Interviewer: The target is an HTH arsR-type domain-containing protein, with the sequence MNYESYAVKLKTITDPKRMKIIDLLSCGEMCACDILVHFDFTQPTLSHHMKILENAGFVEVMKKGKWHHYSLNQDELKVFMTEFNQLFFNSDNCICQKNNV

The starting antibody Fv, numbered sequentially along each chain, is VH: QVQLQESGGGLVNLGGSMTLSCVASGFTDDDRAMSWVRQTPEKTLELVAAINSHGSATYYPDTLKGRVTISRDNAKKTLYLQMSSLNFEDTALYYCARHMDGGMVMEYWGQGTTVTVSS VL: DIELTQSPPSLPVSLGDQVSISCRSSQSLDDDEGNSFLHWYLQKPGQSPKLVIYKADDRDSGVPDRFSGSGSGTDFTLKISRVAAEDLGLYFCSQSYTAQITFGSGTKLEIK

The two are predicted to dock like this:
């Protein structure tokens, strides 16, 4: 596990607005119009959050005609959750693995 | 082609309540985000409410919040607007509008239904 | 609220004229990707509004190419290169920069 890169992913989802966006997208693909009604922020503010989520690997962005649509990246989420589990639970990959003496 | 038909307008007493309906015809289209927009006697256009394509989220201007409710029944292709505590400022022509796929842009508008608030 | 100021409020024309309608926003309507969330509607006499231009310069389907939109930031223009009788009516600009959609006060395009 790369702790620096993983910590960036964790920080991404600690923001309450981005956490709510992830929760909304768990219901399926949405456009900016579907997401904006849940918040009082502007189009650039939404785009800012979505870019952060995309860069962290949580969200995929698609263009349908002239408009952006968003969905969760299920493959990346599986990886993220696997690494989260390894952090808290005993596994063969834990940091406590012995070095050769 | 999407066609929108509003109904339920008419004369209503000050402080009264009413429900407007909008039926969308054109069953080949996916459900879209929709809005109610009103046009005052001065011809000013005002957003009344918006709802996303699934009906899971709604938006109301602060001045109307608490006395207006937008809802939808996608099986019936029908949009609703419930209004209460009506005052003279609510006298207007009420349009339902269907948004573009993916945009907050009102691509299709109905013909409108008139609400007149009287004493 | 984002205020939209249209000018002129009334624009008398002859058929075939080239005209411009202005819309000014109280704040920028642009995102970081070059989109402007400013739209134009036409309400012909006795009819409901119809979309003409969205995102400042994109024509809606079926809108003639004599209609063009331009501008960014706070200043936007709708141009009609050769006014036809079917272009007469009340023009509104509108913004969707936030969920609080607002409209301009309108510009009436009418025969001299």

Every binding outcome here is a prediction drawn from computed structures of the complex, not a measurement.

What happens with the binder mutations H:S56N in CDR-H2 of the heavy chain and L:Y97L in CDR-L3 of the light chain?

Designer: H:S56 only grazes target H38, while L:Y97 rests on target T42 and P44 and shares a backbone hydrogen bond with Q43. The new design is predicted to bind more tightly and becomes the working design. L:L97 keeps those contacts, so the ring seems dispensable. H:N56 lies lightly against target L24, C27 and M30, H:N52 gains a hydrogen bond to the backbone of target D34, and H:H54 meets target M30. A better seated CDR-H2 may explain the gain, though either mutation could be responsible.

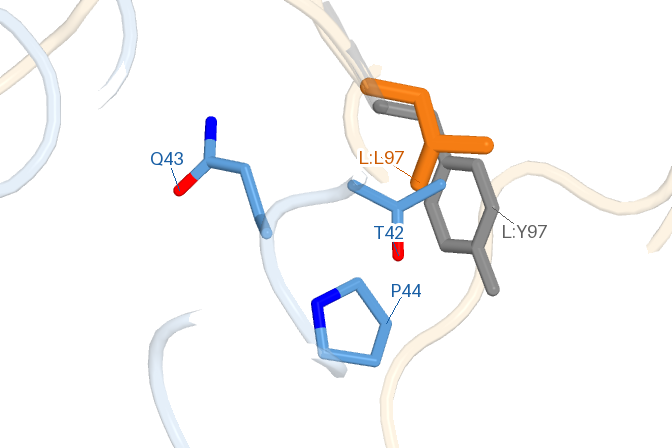
L:Y97L beside target T42, Q43 and P44, with the old side chain gray, the new one orange and target residues blue. Dashes in these pictures mark polar contacts in a single prediction; a bond that most other predictions lack is treated as absent in the text.

Interviewer: What about L:S96R, L:L97I and L:T98F, all in CDR-L3?

Designer: The backbones of L:S96 and L:L97 hydrogen-bond to target Q43, and L:L97 and L:T98 sit against T42. The modelled interaction gets much weaker, and no reliable pose emerges. Added bulk and branching might disrupt this close backbone pairing.

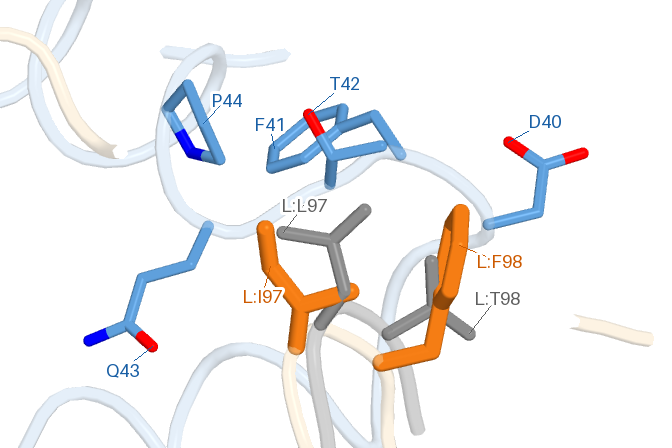
L:L97I and L:T98F near target D40, F41, T42, Q43 and P44.

Interviewer: And H:D101R by itself?

Designer: H:D101, in CDR-H3, just brushes target W67 and H69. The mutation is predicted to be deleterious. The pose becomes uncertain, but a long positive side chain may be unwelcome with target K64 nearby.

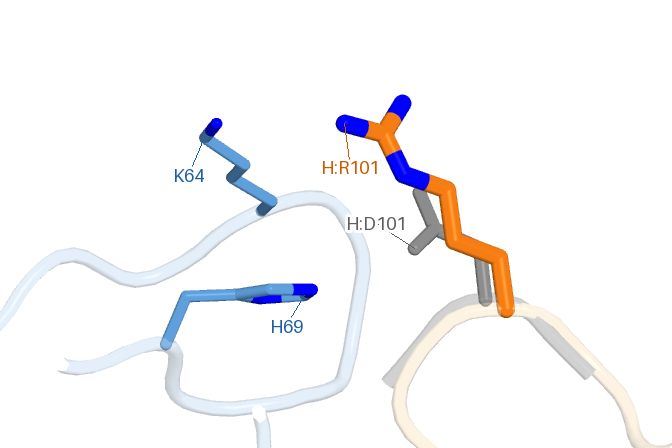
H:D101R with target K64 and H69.

Interviewer: Suppose that position takes H:D101L, along with L:A99T?

Designer: Besides the aspartate's light contacts, this changes a CDR-L3 alanine that skims target L36, V37 and F39. The design is expected to be a far weaker binder, with no dependable pose. Losing the acid or crowding the alanine's site could each contribute.

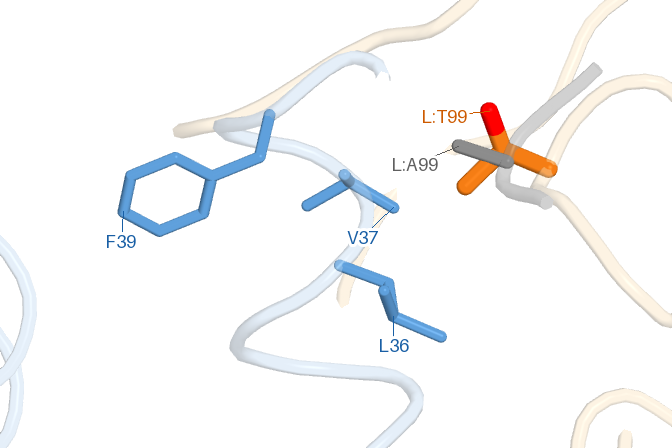
L:A99T with target L36, V37 and F39.

Interviewer: How do H:T58K, L:D31H and L:F37I fare?

Designer: H:T58 in CDR-H2 hardly reaches target V37. In CDR-L1, L:D31 leans on target P44 and L:F37 on Q43. Predicted binding is much weaker. The model finds no convincing placement, so contacts cannot tell us which mutation matters.

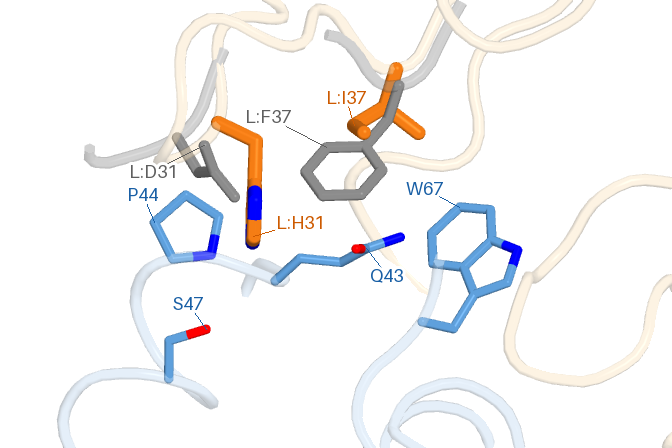
L:D31H and L:F37I among target Q43, P44, S47 and W67.

Interviewer: What if L:F37M is paired with H:A50S?

Designer: The phenylalanine lies against target Q43, and H:A50 in CDR-H2 grazes V37. The pair is predicted to be harmful. Yet L:M37 keeps Q43 and adds W67, H:S50 still grazes V37, and L:E33 settles against target H68. These contacts don't explain the loss, and they show that touching more of the target need not help.

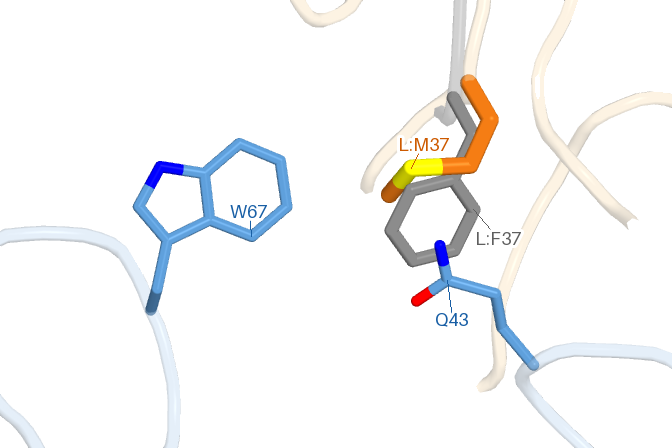
L:F37M beside target Q43 and W67.

Interviewer: Take H:N52Y with H:M100L.

Designer: H:N52 presses on target D34 and hydrogen-bonds to its backbone, while H:M100 in CDR-H3 contacts W67. This design is predicted to bind more weakly, and its pose is unresolved. Tyrosine probably cannot reproduce asparagine's short-range bond, though the leucine may also cost something.

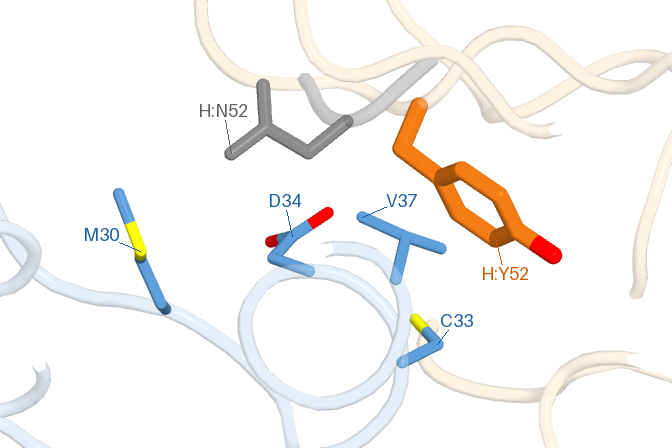
H:N52Y near target M30, C33, D34 and V37.

Interviewer: What comes of H:A50L and H:G102M?

Designer: H:A50 is at the edge of target V37, and H:G102 in CDR-H3 passes lightly over target C31, A32, C33, W67 and H69. The modelled interaction weakens sharply, leaving no trustworthy pose. Both sites may lack room for a large side chain, and the loop may need glycine's flexibility.

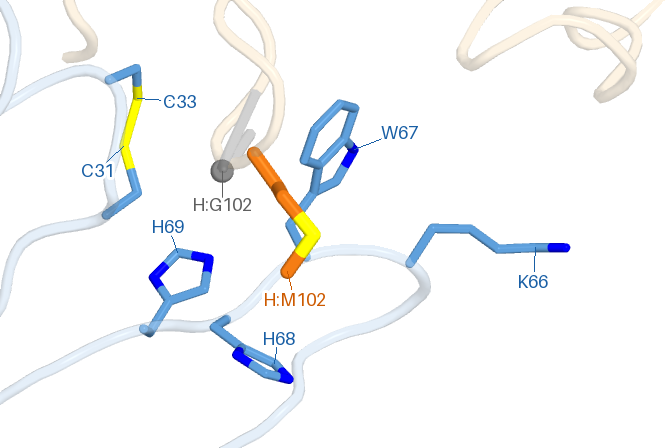
H:G102M laid onto the earlier design's pose, with target C31, C33, K66, W67, H68 and H69.

Interviewer: How about H:I51L in CDR-H2, with H:G103S and H:V105T in CDR-H3?

Designer: H:I51 brushes target V37, H:G103 brushes C33 and W67, and H:V105 sits on W67. The result is expected to be a weaker binder. H:L51 changes little. H:S103 now rests on W67 and H:D101 hydrogen-bonds to W67 and H69, but H:T105 loses steady contact. Meanwhile L:Y54 and L:D58 stop packing against target K66, and L:K55 loses its bond to that residue's backbone. Those losses may outweigh the gains.

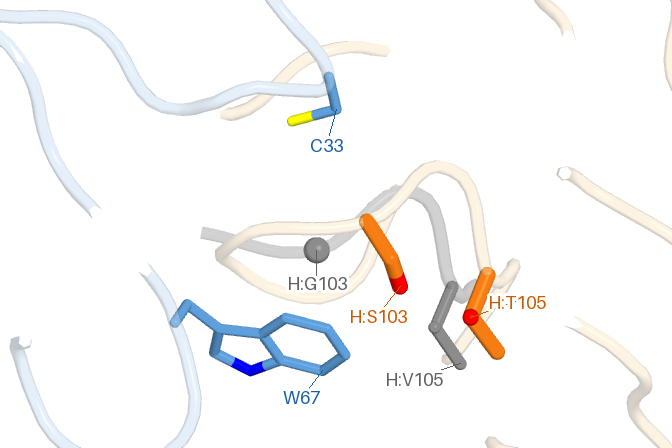
H:G103S and H:V105T beside target C33 and W67.

Interviewer: And H:S53F, H:Y59V and L:F37L together?

Designer: In CDR-H2, H:S53 hydrogen-bonds to target D34 through both backbone and side chain, and H:Y59 covers V37. L:F37 contacts target Q43. The combination is predicted to be strongly deleterious, with no credible pose. Removing a hydroxyl that suits the acidic D34 is one plausible cause, and losing two aromatic rings is another.

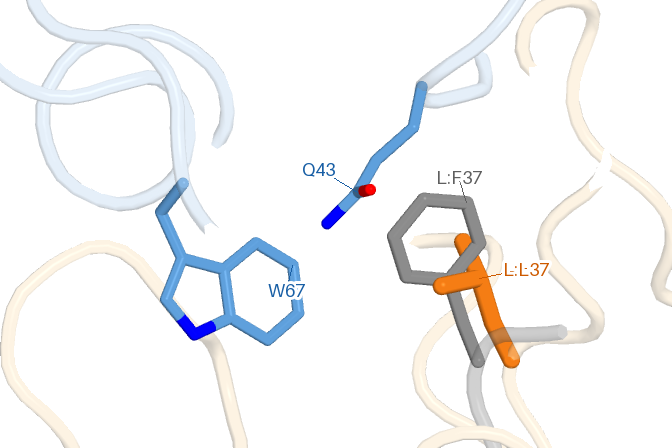
L:F37L with target Q43 and W67.

Interviewer: What do H:D31K, H:G103M and L:E33D do?

Designer: H:D31 in CDR-H1 has no lasting target contact, H:G103 skims target C33 and W67, and L:E33 in CDR-L1 skims H68. The modelled interaction gets stronger, and this becomes the working design. H:M103 lies against W67, while H:K31 and L:D33 hold no steady contact. H:N56 gains a bond to the backbone of target L24 and packs against C27, and H:D101 bonds to H69. In exchange, H:M100 and H:V105 leave W67, and H:M104 leaves L36. Methionine may take over covering the tryptophan, but its effect isn't isolated.

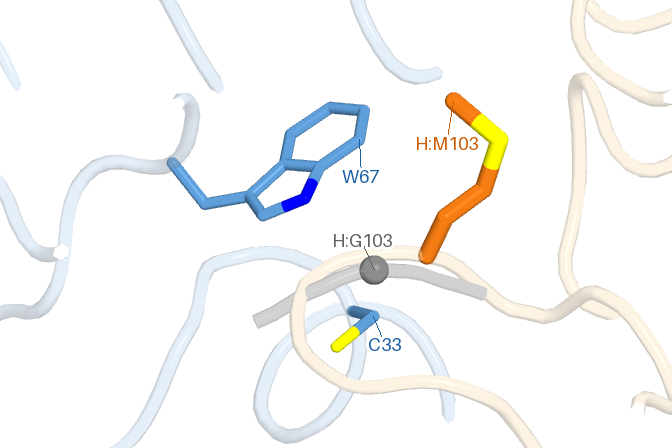
H:G103M beside target C33 and W67.

Interviewer: Then what about H:M103I alone?

Designer: That methionine rests on target W67. The mutation is predicted to be beneficial and is carried forward. Isoleucine keeps the same contact, and H:H54 slips off target C27, so contacts don't account for the gain. Perhaps a stiffer hydrophobic side chain gives up less freedom when it settles on the ring.

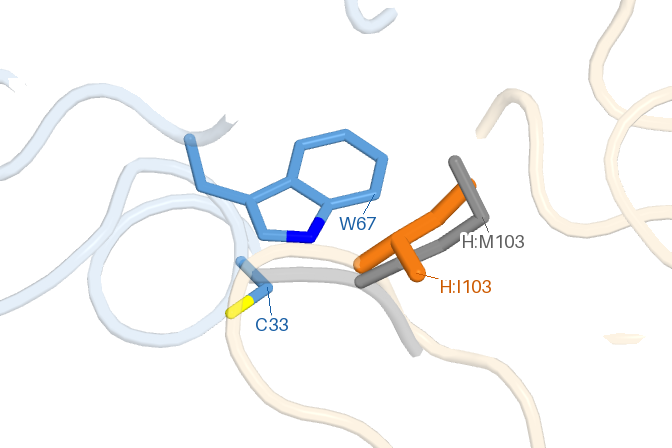
H:M103I with target C33 and W67.

Interviewer: How does the working design respond to H:S53A, L:S96A and L:T98I?

Designer: H:S53 bonds to target D34, L:S96 now only grazes L36 and Q43, and L:T98 sits on T42. It is predicted to bind far more weakly. H:A53 keeps the backbone bond but loses the side-chain one. L:A96 still grazes Q43, L:I98 stays on T42, and H:H54 regains target C27. The missing bond to D34 is the clearest suspect, although all three mutations remove a hydroxyl.

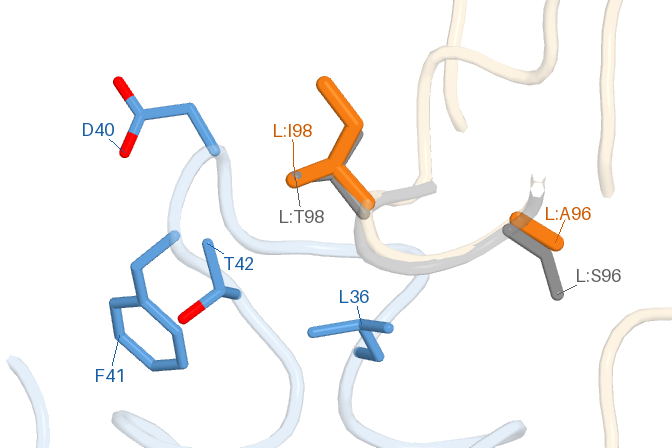
L:T98I and L:S96A near target L36, D40, F41 and T42.

Interviewer: What does H:D101R do in the present background?

Designer: Here the aspartate hydrogen-bonds to target H69, and its backbone bonds to W67. The mutation is predicted to be harmful. Arginine loses both bonds and merely brushes target K64, W67 and H69. Having now lost in two backgrounds, it suggests that a short acidic side chain suits this spot better.

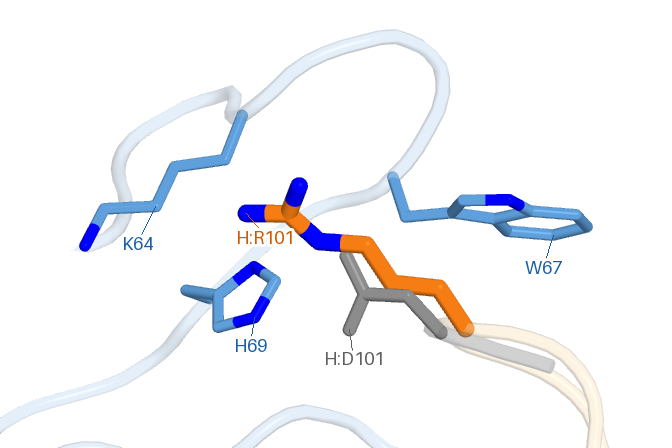
H:D101R among target K64, W67 and H69.

Interviewer: Consider H:I103V, L:Y54H and L:A99L.

Designer: H:I103 contacts target W67, the framework residue L:Y54 hydrogen-bonds to K66, and L:A99 nestles against V37. This design is expected to be a much weaker binder, and no firm pose is found. Valine may cover less of the tryptophan, histidine may fall short of the lysine, and leucine may crowd V37, but the effects can't be separated.

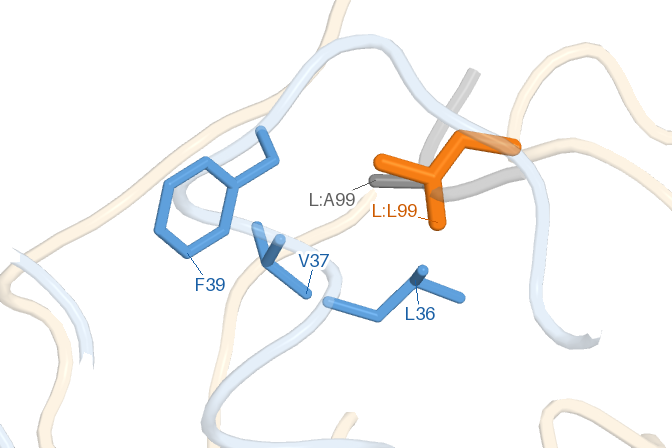
L:A99L beside target L36, V37 and F39.

Interviewer: And H:A33L?

Designer: This CDR-H1 alanine makes only glancing contact with target D34. The mutation is predicted to be helpful and joins the working design. Leucine reaches target C33 and V37, while H:M104 gives up C33 and H:D101 loses its backbone bond to W67. The larger side chain probably fills space against a hydrophobic face of the target helix.

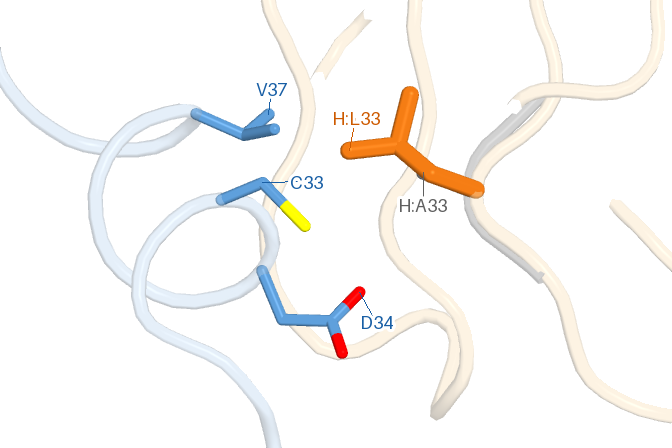
H:A33L with target C33, D34 and V37.

Interviewer: Which design comes out best overall?

Designer: That one, which is predicted to bind far more tightly than the start and has a confidently modelled interface. It carries H:D31K, H:A33L, H:S56N, H:G103I, L:E33D and L:Y97L.

Its sequence is VH: QVQLQESGGGLVNLGGSMTLSCVASGFTDDKRLMSWVRQTPEKTLELVAAINSHGNATYYPDTLKGRVTISRDNAKKTLYLQMSSLNFEDTALYYCARHMDGIMVMEYWGQGTTVTVSS VL: DIELTQSPPSLPVSLGDQVSISCRSSQSLDDDDGNSFLHWYLQKPGQSPKLVIYKADDRDSGVPDRFSGSGSGTDFTLKISRVAAEDLGLYFCSQSLTAQITFGSGTKLEIK

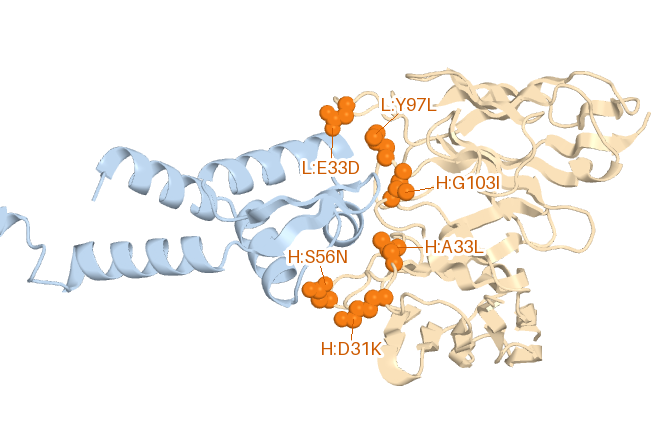
The whole final complex, with the target pale blue, the binder pale orange and side chains that differ from the start as orange spheres.

Interviewer: What does this target want from a binder?

Designer: The predictions favor hydrophobic side chains on two patches. Target C33 and V37 take leucine at H:33, with H:A57, H:M104 and L:A99 also surrounding V37. Target W67 takes isoleucine at H:103. Single mutations support both that leucine and that isoleucine.

Around these patches, the models favor well-placed hydrogen bonds. H:N52 and H:S53 hold target D34, while H:H54 and H:N56 reach the target backbone at L24, C27 and E29. H:D101 pairs with target H69, and L:Y54 with K66. At target T42 to P44, L:L97 supplies packing and a backbone bond, supported by L:T98, L:F37 and L:D31.

The clearest thing to avoid is arginine at H:101. The predictions also disfavor designs that enlarge H:A50, H:G102 or L:A99, replace H:N52, H:S53 or L:F37, or alter L:S96 and L:T98. Those mutations all came in combinations, so each is a caution rather than a rule.